Q: The target is a FeoA family protein from Amphibacillus: MKLPNCQRGKNFRIINLPHDQMLSIFSIASGSIIKVLAKQPFKGPVLLQINRRKVAIGYDIAKQIIVEEVVGFGLS

The starting antibody Fv, with its heavy chain (HC) and light chain (LC) each numbered sequentially, is: VH: EVQLVESGGGLVQPGGSLRLSCATSGYTFTDYTIHWMRQAPGKGLEWVAGIYPKDGEISHNQRFMDRFTISVDKSTSTAYMQMNSLRAEDTAVYYCARAYVGKGARGFGGLDVWGQGTLVTVSS VL: DIQMTQSPSSLSASVGDRVTITCRASQDVYNYLNWYQQKPGKAPKLLIYYADRLQSGVPSRFSGSGSGTDYTLTISSLQPEDFATYYCQQDSTSEWTFGQGTKVEIK

Computed backbone of the complex, before any changes:
């Protein structure tokens, strides 16, 4: 599913994402586990928790991120 | 000068309908969302719904979504709220206001310009 | 939806007093919180957005602070024109909510 469509408070694994300098700086990559903390309506930012950091992702980038829901943290 | 002007309020019987208008001027209509709030006499503010004129996206207070419908007309820079099946508890001053849409990592900048309000009275 | 509870519901203060109004959210709102002033018979006026950012044209005696679920509006030295009702409002989710209001009255 696309990141902006994710339910607040759930955990997700990133499946696919665009090449973006900000995503690279925060080490956001395929396989990363994220939690959706907040989503502003009207194509506003999506606020994520990744590790101990909170990162706001603008809608134009967020809509290009594909994720799947994680129920409990899986070990790999 | 940025202005929002509500109109269409009045006295209506329970079960009746009204359409409120929010005429806007002095800014680019599609750069801001438009929101409706209400305030019953002597009570606090309550958010009713919002719309983004650029793409027509709507967000609602679930308490009202079955009876109140919002829309925009981009050609006249005007927002509307159709209120149906009105009840005495819907008696309030209704305001429209705008909020800036930040497209990057920024959020909204609050409801920065409000209209003067229009009174809706629902009584038998 | 997210419930917003203001404290106190009303207060009496004198010109020159420091006034503090608090707003508690039922969930984290991540600083997506705004403050408004409303005088009787008038539309609300935006004071503070994104928890601590002062809106253009608002006097510097107004300030916002807080994070998580707890936010504060402070008036450093109350002026005669500041007697009004104050509202917090969150825009962190698709359903926006206001606090119940805090009335600031002349002592």
């Amino acid at each position: 599913m696309k990141l902006p469509n994710c339910q607040r408070g759930k955990n997700f694994r990133i499946i696919n994402l665009p090449h973006d300098q900000m995503l690279s700086i925060f080490s956001i990559a395929s396989g990363s586990i994220i939690k959706v903390l907040a989503k502003q309506p009207f194509k506003g930012p999506v606020l994520l928790q990744i590790n101990r950091r909170k990162v706001a992702i603008g809608y134009d980038i967020a809509k290009q991120i594909i994720v799947e829901e994680v129920v409990g943290f899986g070990l790999s | 000068e940025v202005q929002l002007v509500e109109s269409g309020g009045g006295l209506v019987q329970p079960g009746g309908s009204l359409r409120l208008s929010c005429a806007t001027s002095g800014y680019t209509f599609t750069d801001y969302t438009i929101h409706w709030m209400r305030q019953a006499p002597g009570k606090g503010l309550e958010w009713v719904a919002g719309i983004y004129p650029k793409d027509g996206e709507i967000s609602h207070n679930q308490r009202f979504m079955d009876r109140f419908t919002i829309s925009v007309d981009k050609s006249t820079s005007t927002a509307y709220m159709q209120m149906n099946s009105l009840r005495a508890e819907d008696t309030a001053v209704y305001y429209c206001a705008r909020a800036y849409v930040g497209k990057g990592a920024r959020g909204f900048g609050g409801l920065d310009v409000w209209g003067q309000g229009t009174l809706v009275t629902v009584s038998s | 939806d997210i419930q917003m509870t203001q404290s106190p519901s009303s207060l009496s203060a004198s010109v020159g007093d420091r006034v503090t109004i608090t707003c508690r959210a039922s969930q984290d709102v991540y600083n997506y919180l705004n403050w408004y002033q409303q005088k009787p018979g008038k539309a609300p006026k935006l004071l503070i957005y994104y928890a601590d950012r002062l809106q253009s044209g608002v006097p510097s005696r107004f300030s916002g602070s807080g994070s998580g679920t707890d936010y504060t509006l402070t008036i450093s030295s109350l002026q005669p024109e500041d007697f009004a009702t104050y509202y917090c409002q969150q825009d962190s989710t698709s359903e926006w909510t206001f606090g119940q209001g805090t009335k600031v009255e002349i002592k």

A: All structures and binding outcomes here are predictions from modeled complexes, not measurements.

Q: Is LC Asp91Glu bad news for predicted binding?

A: Neither good nor bad, so the starting design remains the baseline. This CDR-L3 residue hydrogen-bonds to target Gln40 through its backbone, which a longer acid can do just as well. LC Trp96 loses its packing against target Pro41, at no evident cost.

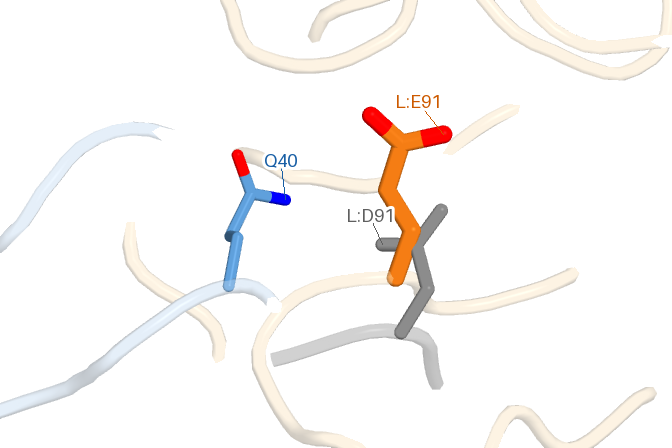
LC Asp91Glu beside target Gln40, with the old side chain in gray, the new one in orange and the target in blue. Here and below, any dashes link polar atoms that lie close in one sampled model; the text goes by what most predictions agree on, which may be fewer bonds.

Q: Pick the word for predicted binding with HC Lys54Glu: stronger or weaker?

A: Stronger, and this becomes the baseline. Neither residue makes a steady target contact from this CDR-H2 position, and LC Trp96 comes off target Pro41, so contacts don't explain the gain. An acid may simply suit a loop that lies near target Lys43.

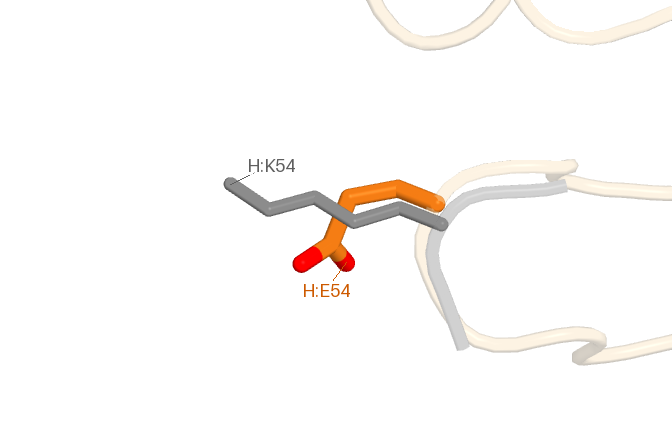
HC Lys54Glu, with no target residue close enough to be drawn.

Q: Would HC Tyr52Val/LC Gln27Asn make the modeled binding worse or better?

A: Far worse, with no reliable bound arrangement. HC Tyr52 rests against target Phe42, while LC Gln27 only grazes target Arg8. Losing the aromatic ring is the likelier cause, though the swaps aren't separated.

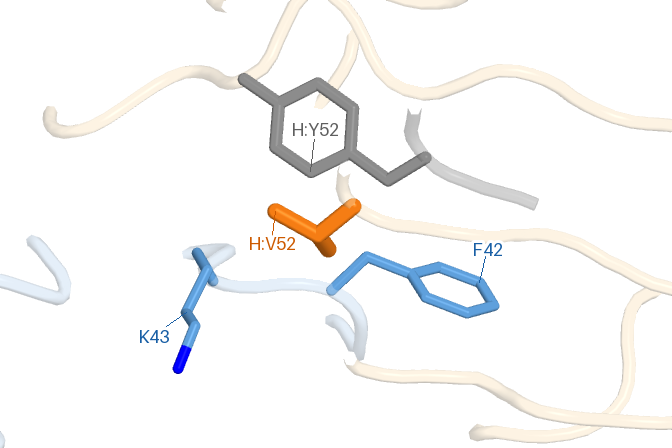
HC Tyr52Val near target Phe42 and Lys43.

Q: If HC Gly50Met/LC Thr93Tyr were the only difference from the baseline, would predicted binding stay the same?

A: No, it would drop sharply, and the complex becomes uncertain. HC Gly50 sits at the edge of target Phe42, and LC Thr93 lightly brushes target Arg8, Lys39 and Pro41. Both replacements are much bulkier, so either could crowd the interface.

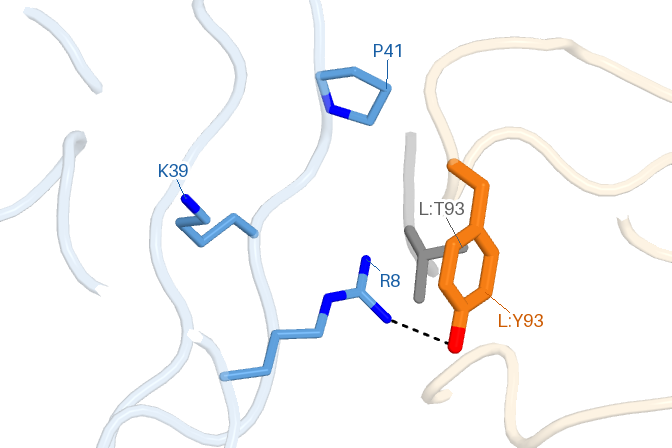
LC Thr93Tyr near target Arg8, Lys39 and Pro41.

Q: Does HC Ile58Leu reduce the computed affinity?

A: No, it seems steady, and the baseline stays. Both side chains only skim target Phe42, so reshaping this hydrophobic CDR-H2 residue appears to matter little.

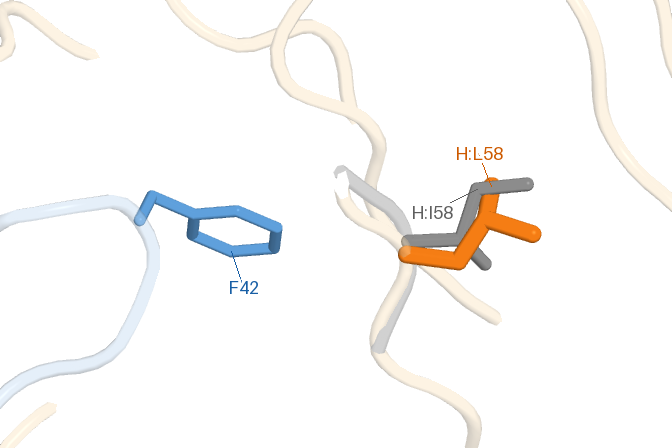
HC Ile58Leu beside target Phe42.

Q: In deciding what to keep, should we expect LC Tyr30Val/LC Thr93Lys to bind worse than the baseline?

A: Yes, far worse, with no dependable placement on the target. LC Tyr30 in CDR-L1 covers target Leu37, Ala38, Leu47 and Lys54, a patch valine is probably too small to span. LC Lys93 would also bring positive charge toward target Arg8 and Lys39. Either could be responsible.

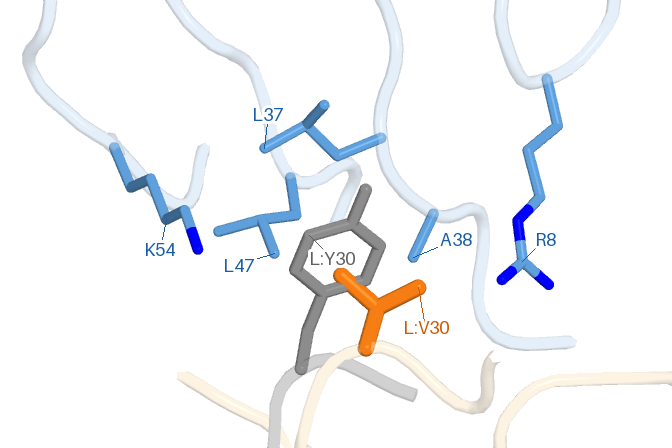
LC Tyr30Val among target Arg8, Leu37, Ala38, Leu47 and Lys54.

Q: Is HC Glu57Asp/LC Thr93Asp bad news for binding in the predictions?

A: No, it's good news, and both swaps enter the baseline. The shorter HC Asp57 still packs against target Phe42 but gives up the hydrogen bond to its backbone. LC Asp93, like threonine, only brushes target Arg8, Lys39 and Pro41. No new contact explains the gain, though an acid near those basic residues plausibly helps.

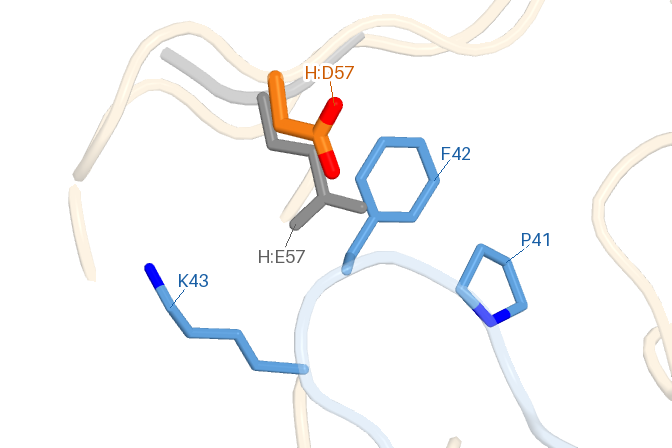
HC Glu57Asp near target Pro41, Phe42 and Lys43.

Q: Is the HC Tyr52Arg/HC Gly104Asp variant predicted to bind more strongly or more weakly?

A: More weakly. HC Arg52 keeps the tyrosine's contact with target Phe42 and reaches target Lys43, but that puts like charges together. HC Asp104 grazes target Pro45, as glycine did, and no longer touches target Gly58. The backbone hydrogen bond from HC Phe108 to target Gln40 also disappears. Repulsion is one plausible contributor.

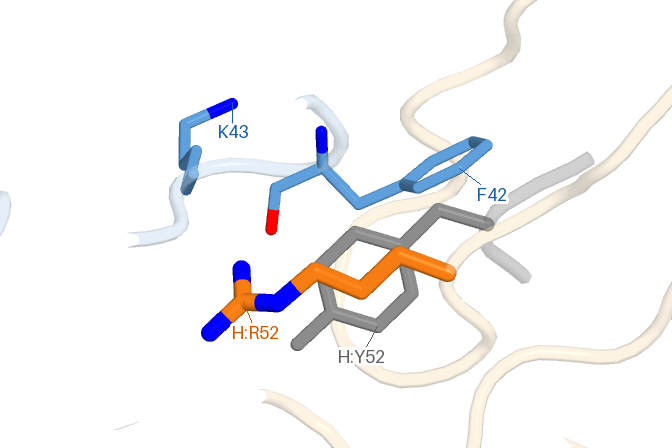
HC Tyr52Arg beside target Phe42 and Lys43.

Q: Hypothetically, would HC Val101Phe/LC Ser92Lys make predicted binding worse or better?

A: Far better, and the pair is carried forward. In CDR-H3, HC Val101 hardly reached target Phe42, whereas phenylalanine packs against both target Pro41 and Phe42. LC Lys92 trades serine's hydrogen bond to target Arg8 for packing on target Ala38. Its charge sits close to that arginine, but neighboring LC Asp93 now forms a salt bridge with target Arg8, perhaps offsetting the repulsion.

HC Gly107 also takes over the backbone hydrogen bond to target Gln40 from HC Phe108, and HC Ser59 leaves target Phe42. The added aromatic packing is an appealing explanation, but this variant can't divide the credit.

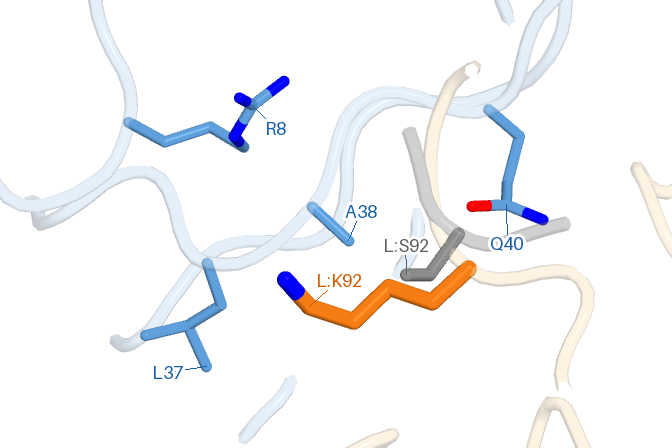
LC Ser92Lys near target Arg8, Leu37, Ala38 and Gln40.

Q: With LC Asp91Leu as the only change, would computed binding remain the same?

A: No, it would fall a long way. The residue's own backbone hydrogen bond to target Gln40 survives, but the one from HC Gly107 goes, while HC Ser59 and HC Ala105 pick up packing on target Phe42 and Ala56, respectively. Since glutamate was tolerated earlier, an acidic or polar side chain here may help hold the loops in position.

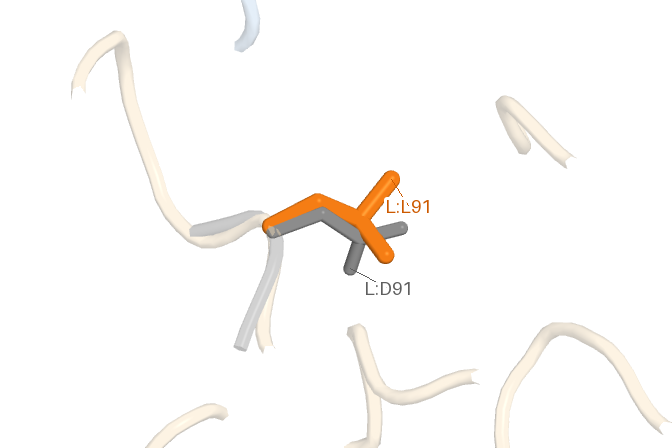
LC Asp91Leu, with no target residue near enough to be shown.

Q: Does LC Tyr32Phe/LC Ser94Tyr reduce the predicted affinity?

A: Yes, greatly. LC Phe32 keeps the packing on target Gln40 and adds target Leu47. LC Tyr94 presses against target Pro41 and Phe42, where serine only grazed the proline, and HC Glu54 gains a salt bridge to target Lys43. Yet HC Gly107 and LC Asp93 lose their hydrogen bonds to target Gln40, and LC Asp93 also loses its bond to the target Lys39 backbone. The extra contacts apparently can't replace that network.

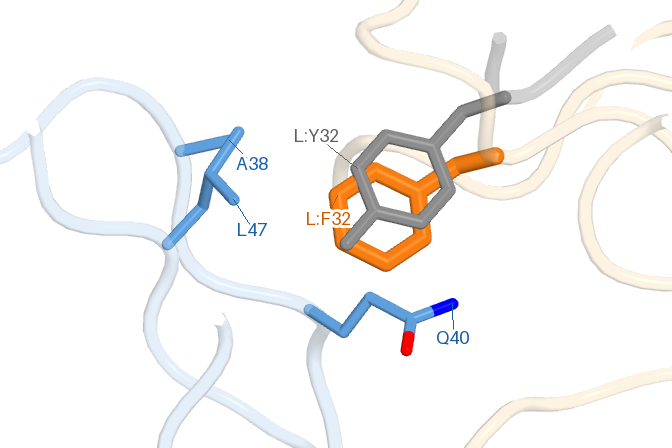
LC Tyr32Phe near target Ala38, Gln40 and Leu47.

Q: Should the HC Asp57Thr/LC Tyr30Phe variant be expected to bind worse than the baseline?

A: Yes, much worse. The direct contacts look unchanged: HC Thr57 meets target Phe42, and LC Phe30 covers target Leu37, Leu47 and Lys54. Elsewhere, HC Phe101 slips off target Pro41, and both HC Gly107 and LC Asp93 lose their backbone bonds to target Gln40. Removing either the charge or the tyrosine hydroxyl may shift the fit.

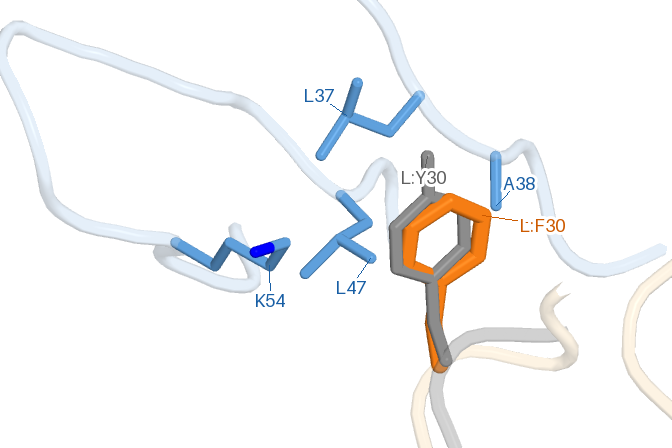
LC Tyr30Phe beside target Leu37, Ala38, Leu47 and Lys54.

Q: Is HC Gly50Leu/LC Asp93Asn bad news for modeled binding?

A: Yes, very bad, and no trustworthy complex emerges. LC Asp93 forms a salt bridge with target Arg8 and hydrogen bonds with target Lys39 and Gln40; neutral asparagine can't make the salt bridge. HC Leu50 adds bulk beside target Phe42, as methionine did. Glycine may be needed there for space, but neither replacement appears alone.

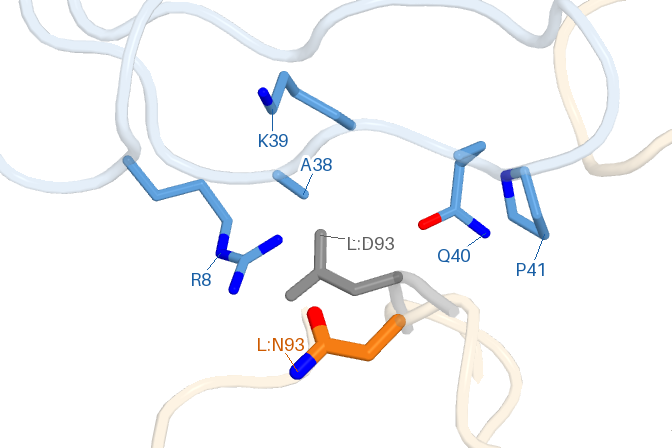
LC Asp93Asn, laid onto the earlier design's pose, near target Arg8, Ala38, Lys39, Gln40 and Pro41.

Q: Which word fits predicted binding with HC Ile58Val: stronger or weaker?

A: Neither; it's about equal, so isoleucine stays. Valine makes the same glancing contact with target Phe42. Together with the leucine variant, this suggests some freedom among aliphatic side chains here.

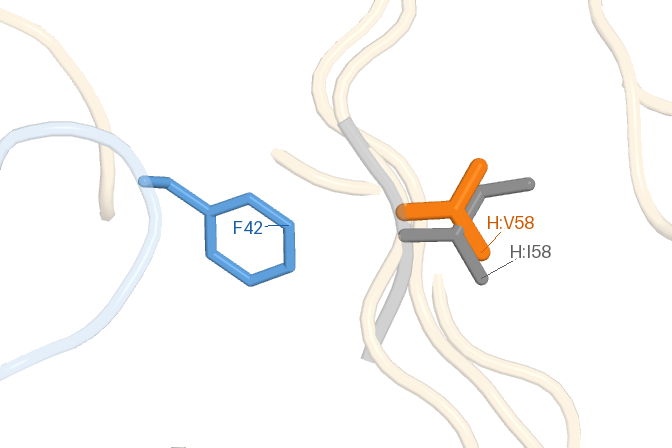
HC Ile58Val next to target Phe42.

Q: Would HC Thr33Val/LC Tyr32Leu be expected to make binding worse or better?

A: Far worse, leaving the binding arrangement unresolved. HC Thr33 in CDR-H1 lies against target Phe42, and LC Tyr32 against target Gln40. Valine keeps threonine's shape but lacks its hydroxyl, while leucine lacks both tyrosine's ring and its hydroxyl. Either loss could unsettle these central contacts.

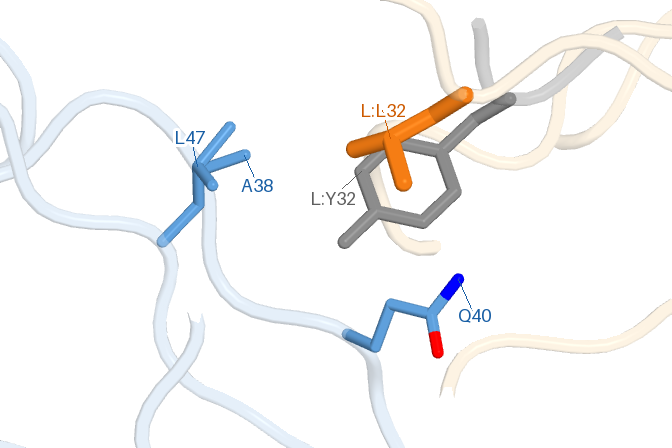
LC Tyr32Leu near target Ala38, Gln40 and Leu47.

Q: If only HC Phe101Arg set a variant apart from the baseline, would predicted binding hold?

A: No, it would decrease. Arginine still packs on target Phe42 and adds hydrogen bonds to the backbone of target Phe42 and Lys43, but it gives up target Pro41. HC Phe108 moves onto target Pro41 and Phe42, while LC Trp96 leaves the proline and HC Gly107 loses its bond to target Gln40. This single swap suggests that an aromatic ring suits the spot better than a flexible, charged hydrogen-bond donor.

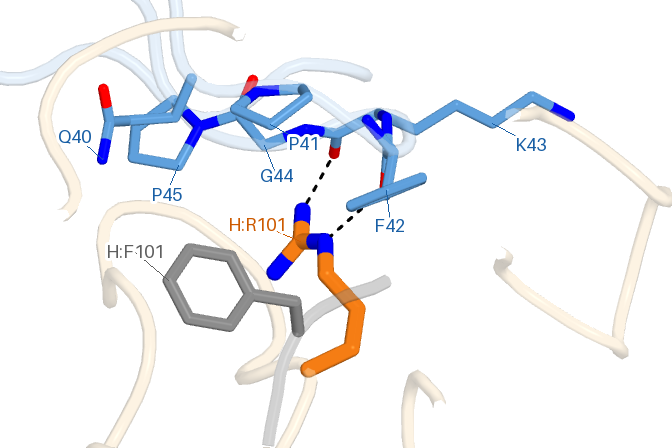
HC Phe101Arg near target Gln40, Pro41, Phe42, Lys43, Gly44 and Pro45.

Q: Does HC Tyr52Pro/HC Phe101Val lower the computed affinity?

A: Yes, steeply, and the binder has no convincing position on the target. Both swaps remove rings that pack against target Phe42, and HC Phe101 covers target Pro41 too. Earlier designs form a complex with HC Val101, so the proline, which may also distort CDR-H2, probably adds damage of its own.

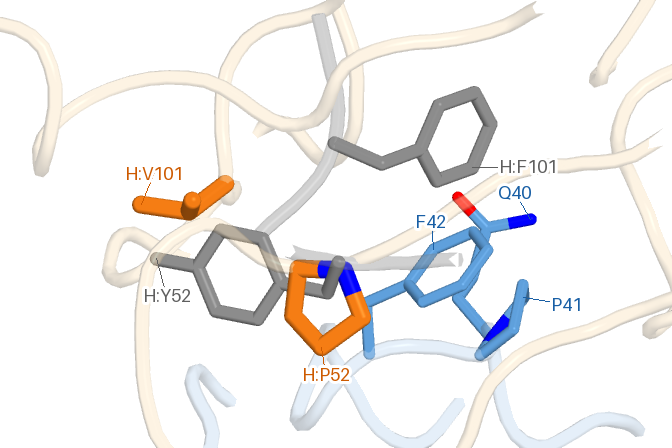
HC Phe101Val and HC Tyr52Pro near target Gln40, Pro41 and Phe42.

Q: Should we expect LC Lys92Val/LC Trp96Tyr to bind worse than the baseline?

A: Yes, far worse. LC Val92 keeps the contact with target Ala38 and removes the like charge near target Arg8, and LC Tyr96 still meets target Pro41. HC Asp57 even gains a salt bridge to target Lys43. However, HC Phe101 loses target Pro41, LC Asp93 stops packing on target Arg8, and HC Gly107 loses its bond to target Gln40. The smaller side chains may support the neighboring loops less well.

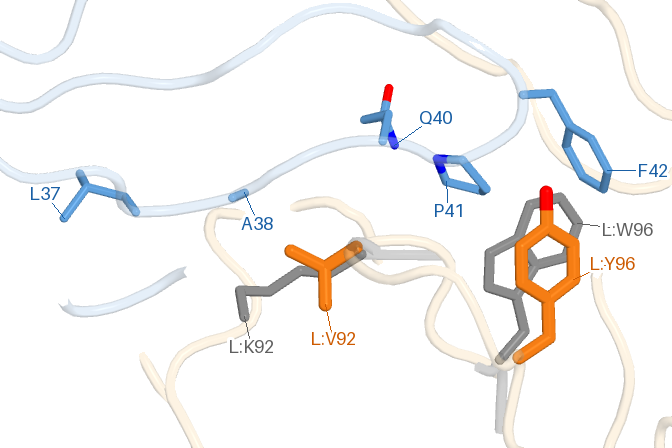
LC Lys92Val and LC Trp96Tyr near target Leu37, Ala38, Gln40, Pro41 and Phe42.

Q: Which design comes out best overall?

A: The one carrying HC Lys54Glu/HC Glu57Asp/HC Val101Phe/LC Ser92Lys/LC Thr93Asp. It is predicted to bind far better than the start, with a confidently modeled interface.

Its sequence is: VH: EVQLVESGGGLVQPGGSLRLSCATSGYTFTDYTIHWMRQAPGKGLEWVAGIYPEDGDISHNQRFMDRFTISVDKSTSTAYMQMNSLRAEDTAVYYCARAYFGKGARGFGGLDVWGQGTLVTVSS VL: DIQMTQSPSSLSASVGDRVTITCRASQDVYNYLNWYQQKPGKAPKLLIYYADRLQSGVPSRFSGSGSGTDYTLTISSLQPEDFATYYCQQDKDSEWTFGQGTKVEIK

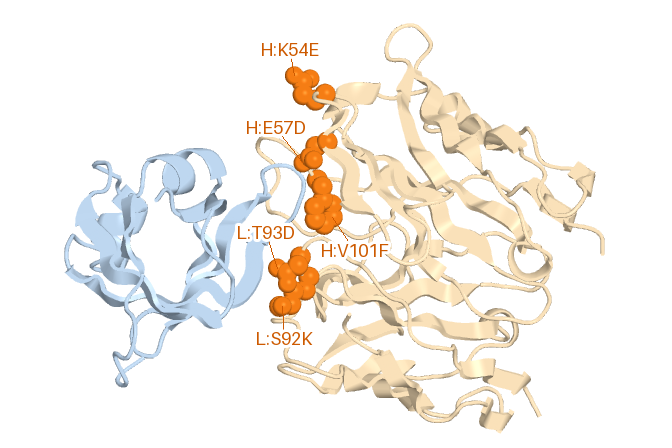
The whole final complex, with the target in pale blue, the binder in pale orange and side chains that differ from the start as orange spheres.

Q: What does this target want from a binder?

A: The predictions favor a close, largely aromatic fit around the target's Pro41–Phe42 loop. HC Tyr52, HC Phe101 and LC Trp96 supply the rings, with HC Thr33, HC His35 and HC Asp57 alongside. Tyrosines are favored at LC 30, over target Leu37, Leu47 and Lys54, and at LC 32, against target Gln40.

Target Gln40 is also held by backbone hydrogen bonds from HC Gly107, LC Asp91 and LC Asp93. Acids suit the basic residues nearby, with LC Asp93 pairing with target Arg8, HC Asp55 pairing with target Lys43, and glutamate preferred to lysine at HC 54. LC Lys92, against target Ala38, shows that a like charge can be accommodated, possibly thanks to its acidic neighbor. HC 58 accepts leucine or valine.

The predictions argue against leucine at LC 91 and arginine at HC 101. Less directly, since the evidence comes from paired swaps, they discourage bulk at HC 50, replacing the interface aromatics, and losing the acid at LC 93. Added contacts repeatedly fail to pay off when the hydrogen bonds to target Gln40 are disturbed.